Student: The target is DSBA oxidoreductase.

Target sequence: MITTATGELSLPVSDRDHIRGPKNAPVTLVEYSDYECPYCGRAHFIVKELQQLTGDLMRFVYRHFPLTSVHPHAEQAAEAAEAAGAQGKFWEMHNHLLEHQQALDRKHLIEYAANLGLDVPRFSHELAEHAHVARIREDLLSGIQSGVNGTPTFFINGVRHDGSYDLRSLLAAIQNAAES

Starting minibinder: MKEFLKGLSPEEQAAYIRFQNGIIIYLLKKFVKLTDFPEEKKKRMTKALNEADKIVKADPNLPPTFLEEWFAENREFFTEEVLAIAEKLIKNSR

In silico complex, binder last:
Amino acid sequence: MITTATGELSLPVSDRDHIRGPKNAPVTLVEYSDYECPYCGRAHFIVKELQQLTGDLMRFVYRHFPLTSVHPHAEQAAEAAEAAGAQGKFWEMHNHLLEHQQALDRKHLIEYAANLGLDVPRFSHELAEHAHVARIREDLLSGIQSGVNGTPTFFINGVRHDGSYDLRSLLAAIQNAAES
Amino acid sequence: MKEFLKGLSPEEQAAYIRFQNGIIIYLLKKFVKLTDFPEEKKKRMTKALNEADKIVKADPNLPPTFLEEWFAENREFFTEEVLAIAEKLIKNSR
């Protein structure tokens, strides 16, 4: 067995995470990601295609990693995703944020909530009070502890993926993990 | 070496690494702030990281190895836990 110490996820996946796909899939793909990062926007469409191609083989986990030093709206976009999640629409807001990365100021975030049919007064209040920031910063800390230093960063069954994150490279890594 | 770096000129590669050093300093400051360290240690480590940040931001011509060398010369300001995280973040940026 060839084992390389490239980095391991220090916070295991649990029920606290936002998970899409089969709960008992043999492969878990974790992404540490930033809603304002253009590379994460491109990765979004790659992940959507991976989910189509892998079916029940893979589940997807999204963790916040806002690089607010270079992306001024990243943390508040993550707050919007969490506020939508509190109303059962995390993934809908998640998709929308990554598909509209040039419009992540507070006014646009409130418009997105309205378009999704959310309780806008509740959503707006949770943004104003930073109700979800502690959760987002737990994700950030867990990523730092796992050696994440940029976005997107992927872990496959707890092991950092150091290859390219294009479709071909990620699919091959996922298939290899499933066979192990 | 990250695959996208291979498509960049040497000058662009160096610029990316200097940008990444700024990100690493930012992440270490967050780690220090959010982790349960005694306040005395948080202040000492944050002050040292702020000095590194000033140097990185003031000089666009710093060698790409600056951050590794800086930590080697300034180990005494940090806990072993923070130094281990710094090493991991730097290694993963190359």

All structures here are computed models, and the binding outcomes are predictions drawn from them, not measurements.

As a first step, does leucine in place of the binder's Ile85 weaken binding?

Tutor: No, predicted binding looks unaffected. Ile85, on helix 5, rests against the target's Gln145, while leucine leans on neighboring Ile144. One nonpolar side chain seems to serve as well as the other, and the starting design remains the current lead.

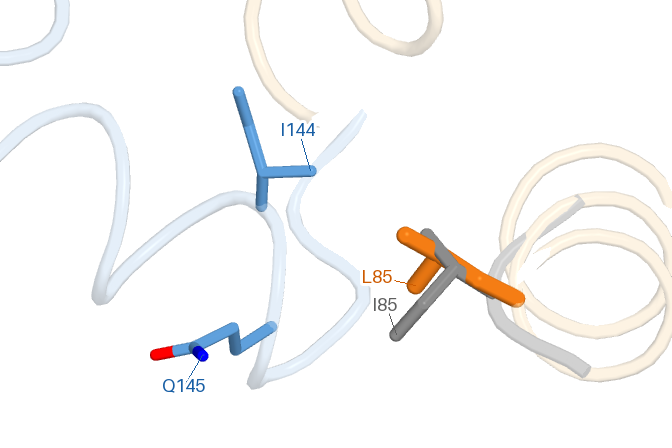
Leucine in place of binder Ile85 near target Ile144 and Gln145, with the old side chain gray, the new one orange and target residues blue. These views use one predicted model apiece and draw its polar contacts as dashes; the discussion ignores those that don't recur across predictions.

Student: What does methionine in place of the binder's Lys91 do to affinity?

Tutor: It sharply reduces predicted affinity. Lys91, also on helix 5, has no lasting contact with the target, yet the variant cannot be placed reliably. The contacts don't explain this loss.

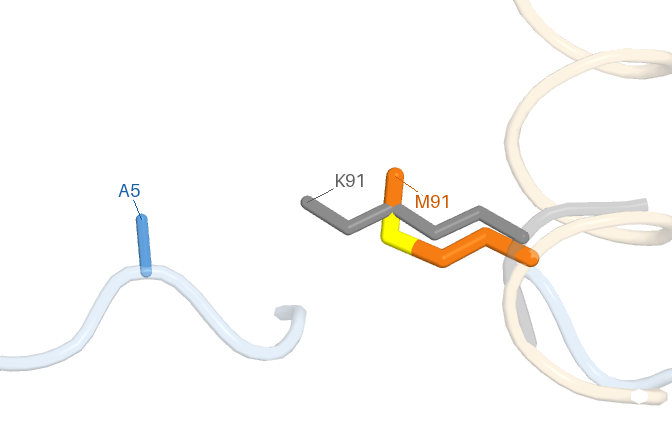
Methionine in place of binder Lys91, overlaid on the earlier pose near target Ala5.

Student: Would glutamine in place of the binder's Phe31 be preferred over the current lead?

Tutor: No, the lead is predicted to bind far better. Phe31, on helix 2, lies against the target's Leu141 and Ile144, and with glutamine no dependable binding arrangement emerges. A polar amide is probably a poor substitute for a ring on this hydrophobic patch.

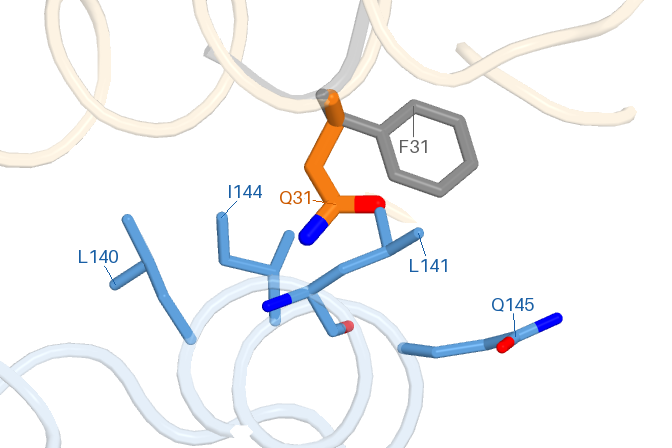
Glutamine in place of binder Phe31, overlaid on the earlier pose near target Leu140, Leu141, Ile144 and Gln145.

Student: With glutamate in place of its Lys88, would the binder hold more weakly or more strongly?

Tutor: More weakly, the prediction says. Lys88, on helix 5, hydrogen-bonds to the backbone of the target's Gln145 and touches Gly147, whereas the variant's placement is uncertain. Glutamate cannot donate a hydrogen bond to a backbone carbonyl, which may account for the loss.

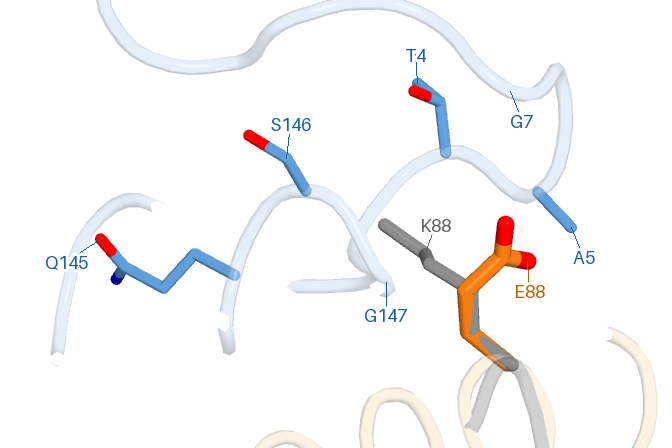
Glutamate in place of binder Lys88, with target Gln145, Ser146 and Gly147.

Student: Would arginine in place of the binder's Leu27 compromise its hold?

Tutor: Yes, a looser hold is expected. Leu27, on helix 2, nestles among the target's Phe65, Ile144 and Asn149. With arginine the binder sits differently, and the new side chain meets target Val70. A long, charged residue probably fits that largely nonpolar niche badly.

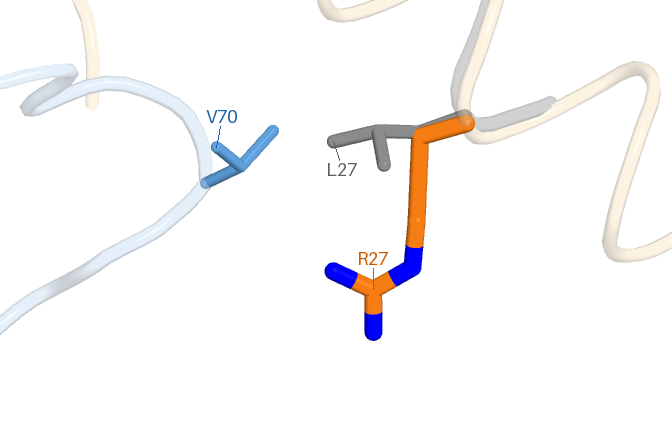
Arginine in place of binder Leu27 near target Val70, with the old binder overlaid on the new pose.

Student: Does phenylalanine in place of that same Leu27 weaken binding?

Tutor: Yes, it is predicted to. Again the binder shifts, and the residue trades leucine's partners for target Val70. Since a hydrophobic ring also loses, size and shape probably matter here. The current lead is still the starting design.

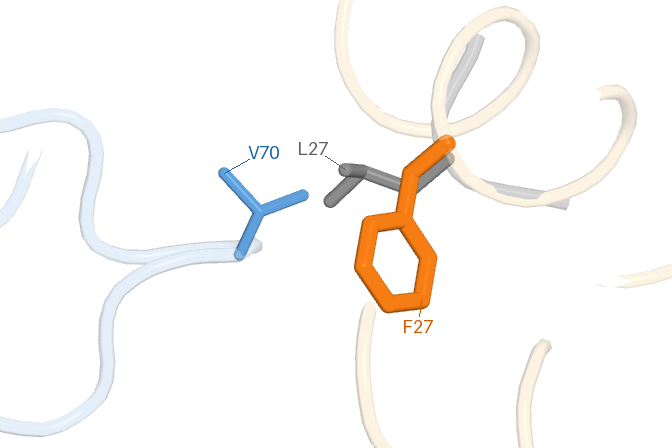
Phenylalanine in place of binder Leu27 near target Val70, with the old binder overlaid on the new pose.

Student: What does serine in place of the binder's Asn92 do to affinity?

Tutor: It leaves predicted affinity about the same. Asn92, on helix 5, hydrogen-bonds to the backbone of the target's Gly147 and rests against Arg160. Serine hydrogen-bonds to that arginine instead, perhaps an even exchange. The mutation is not kept.

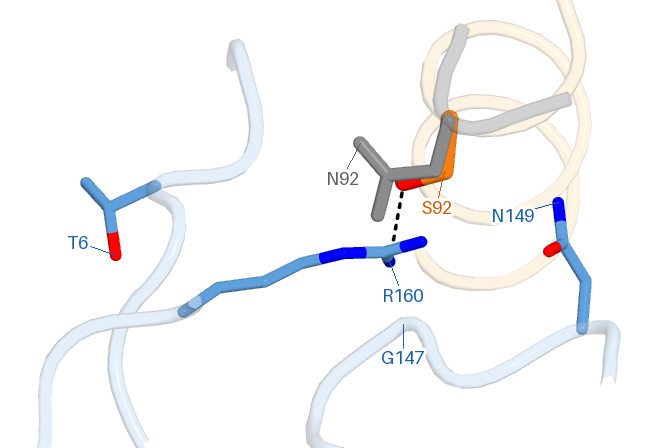
Serine in place of binder Asn92, with target Gly147, Asn149 and Arg160.

Student: Would alanine in place of the binder's Ser93 be preferred over the current lead?

Tutor: Yes, it is predicted to bind better. Either residue only grazes the target's Asn149, and binder Ile85 loses its packing against target Gln145, so the contacts don't explain the gain. Alanine favors helices and may steady the end of helix 5. This variant becomes the current lead.

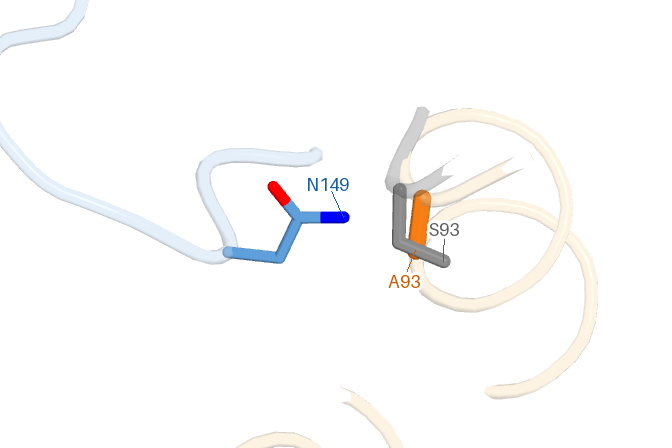
Alanine in place of binder Ser93, with target Asn149.

Student: Would phenylalanine in place of the binder's Tyr26 make binding weaker or stronger?

Tutor: Stronger, by the prediction. In the current lead, Tyr26 on helix 2 hydrogen-bonds to the target's Thr68 and touches Ser69. Phenylalanine gives up that bond but lies along target Leu67, Thr68 and Ser69. Without the hydroxyl, the ring may settle more closely against this loop. The mutation is carried forward.

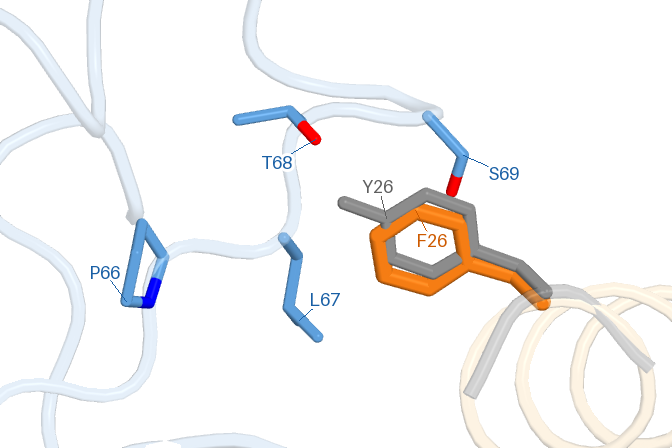
Phenylalanine in place of binder Tyr26, with target Pro66, Leu67, Thr68 and Ser69.

Student: Would methionine in place of the binder's Leu34 compromise its hold?

Tutor: Yes, the predicted hold is much weaker. Leu34, on helix 2, touches the target's Arg137, and methionine reaches Leu140 and Leu141 as well. The contacts don't explain the drop, and they show that touching more of the target need not help. Leucine stays.

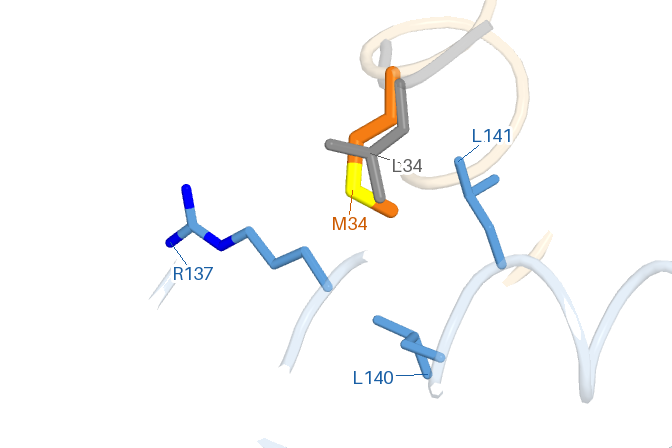
Methionine in place of binder Leu34, with target Arg137, Leu140 and Leu141.

Student: Does valine in place of the binder's Ala52 weaken binding?

Tutor: Yes, in the model it does. Neither residue keeps contact with the target from this spot on helix 3. Valine is bulkier and less suited to helices, so it may disturb the binder's own fold. Alanine stays.

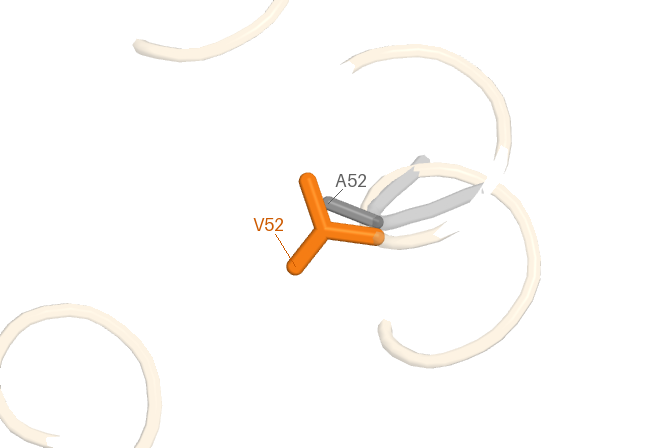
Valine in place of binder Ala52, with no target residue near enough to draw.

Student: What does glutamate in place of the binder's Lys30 do to affinity?

Tutor: It raises predicted affinity. Lys30, on helix 2, touches the target's Leu140 but brings a positive charge near its Arg137. Glutamate keeps the Leu140 contact without that pairing of like charges. No salt bridge appears, so relief of repulsion is the likelier reason. This step gives a new current lead.

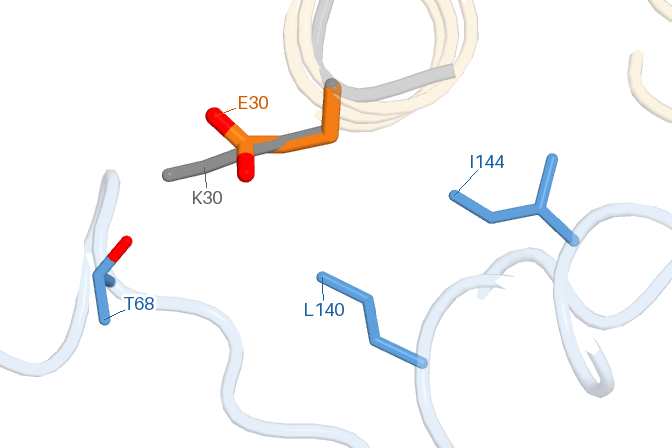
Glutamate in place of binder Lys30, with target Thr68, Leu140 and Ile144.

Student: Would tryptophan in place of the binder's Phe4 be preferred over that lead?

Tutor: No, neither is predicted to bind better. On helix 1, neither ring engages the target consistently, so the larger one seems to have nothing to add. The lead is unchanged.

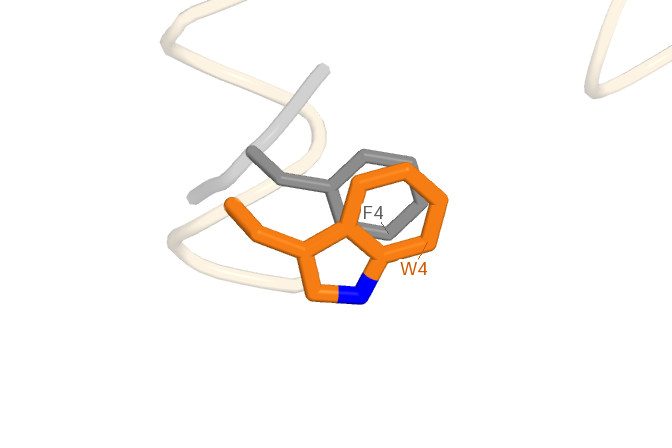
Tryptophan in place of binder Phe4, with no target residue near enough to draw.

Student: Would tyrosine in place of the binder's Ile23 make binding weaker or stronger?

Tutor: Far weaker, the model suggests. Ile23, on helix 2, sits against the target's Val70, while tyrosine meets its Leu67 and Asn149. Binder Phe19 also loses target Val70, and binder Phe26 loses target Leu67 and Thr68.

Elsewhere, the binder's Glu81 and the backbone of its Asn92 gain hydrogen bonds to target Gln145 and Asn149 respectively, and its Ile85 settles against target Ile144. These apparently cannot make up for a bulky ring prying helix 2 from its place on the loop. Isoleucine stays.

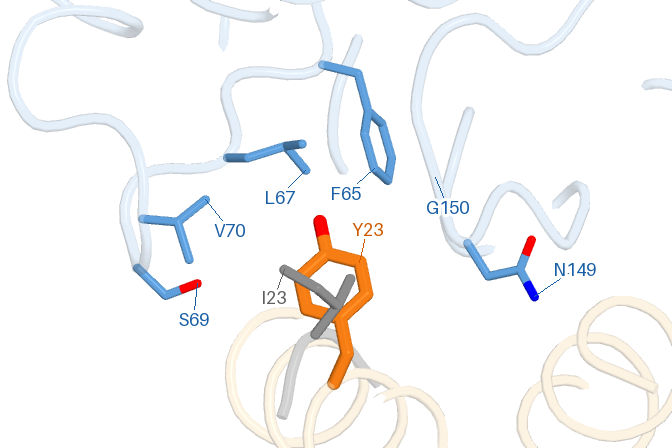
Tyrosine in place of binder Ile23, with target Phe65, Leu67, Val70 and Asn149.

Student: Would methionine in place of the binder's Phe37 compromise its hold?

Tutor: Unlikely; the predicted hold stays about the same. This loop position makes no persistent contact with the target before or after, and the mutation is set aside.

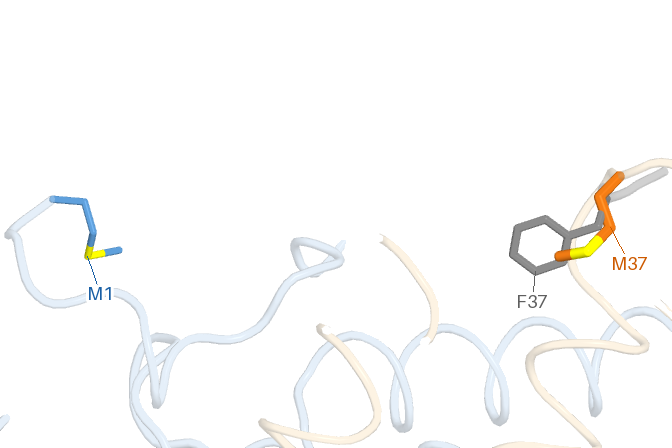
Methionine in place of binder Phe37, with target Met1.

Student: Does aspartate in place of the binder's Ile85 weaken binding?

Tutor: Yes, predicted binding falls steeply. In the current lead, Ile85 only brushes the target's Ile144 and Gln145, and aspartate keeps no stable contact. Such light contacts hardly explain so large a loss. Since leucine is tolerated in the earlier step, the position may need a nonpolar residue, perhaps to support helix 5. The lead stands.

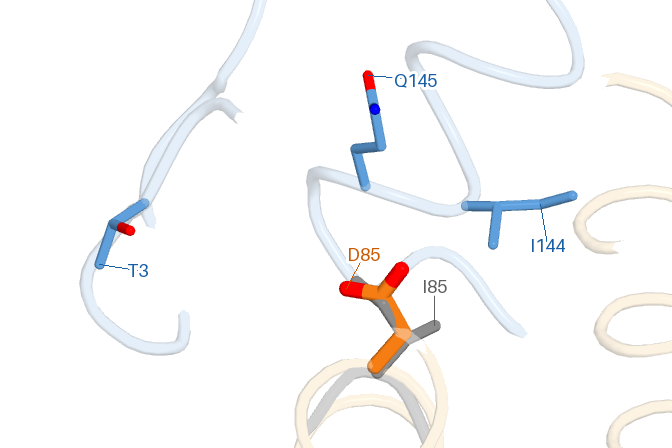
Aspartate in place of binder Ile85, with target Thr3, Ile144 and Gln145.

Student: What does isoleucine in place of the binder's Ala93 do to affinity?

Tutor: It leaves computed affinity essentially alone. Both residues just skim the target's Asn149, so the extra bulk finds no new partner. Alanine is retained.

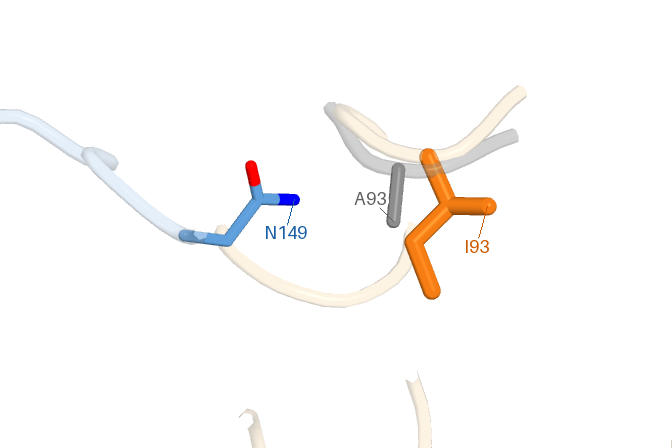
Isoleucine in place of binder Ala93, with target Asn149.

Student: Which design comes out best overall?

Tutor: The one with alanine in place of Ser93, phenylalanine in place of Tyr26 and glutamate in place of Lys30. It is predicted to bind far better than the start, and its interface is modelled with confidence.

Its sequence: MKEFLKGLSPEEQAAYIRFQNGIIIFLLKEFVKLTDFPEEKKKRMTKALNEADKIVKADPNLPPTFLEEWFAENREFFTEEVLAIAEKLIKNAR

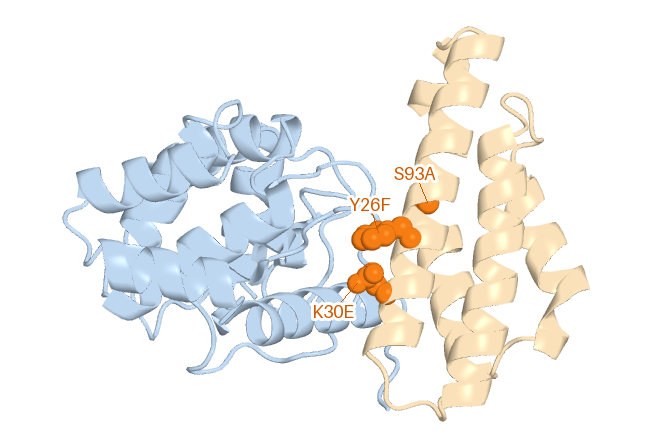
The final complex, with the target pale blue, the binder pale orange and the side chains that differ from the start as orange spheres.

Student: So what does this target want from a binder?

Tutor: The predictions favor a closely fitted nonpolar face on helix 2. Binder Phe19 and Ile23 cover target Val70, and binder Phe26 lines the target loop from Leu67 to Ser69. Binder Leu27 fits among target Phe65, Ile144 and Asn149, while binder Phe31 and Leu34 lie on the target helix around Leu141. Near target Arg137, glutamate is favored over lysine at binder position 30. The binder's Lys33 also ends up near that arginine, but changing it is untested.

On helix 5, the predictions favor hydrogen bonds to the target's stretch from Gln145 to Asn149, supplied by the binder's Lys88, Asn92 and the backbone of Leu89. Serine, bonding to target Arg160, does about as well at binder position 92, and positions 85 and 93 suit nonpolar side chains.

They disfavor larger residues at binder positions 23 and 27, glutamine at 31, methionine at 34, and acidic residues at 85 or 88. Methionine at 91 and valine at 52 also lower predicted binding, so a position that makes no lasting contact with the target is not necessarily free to change.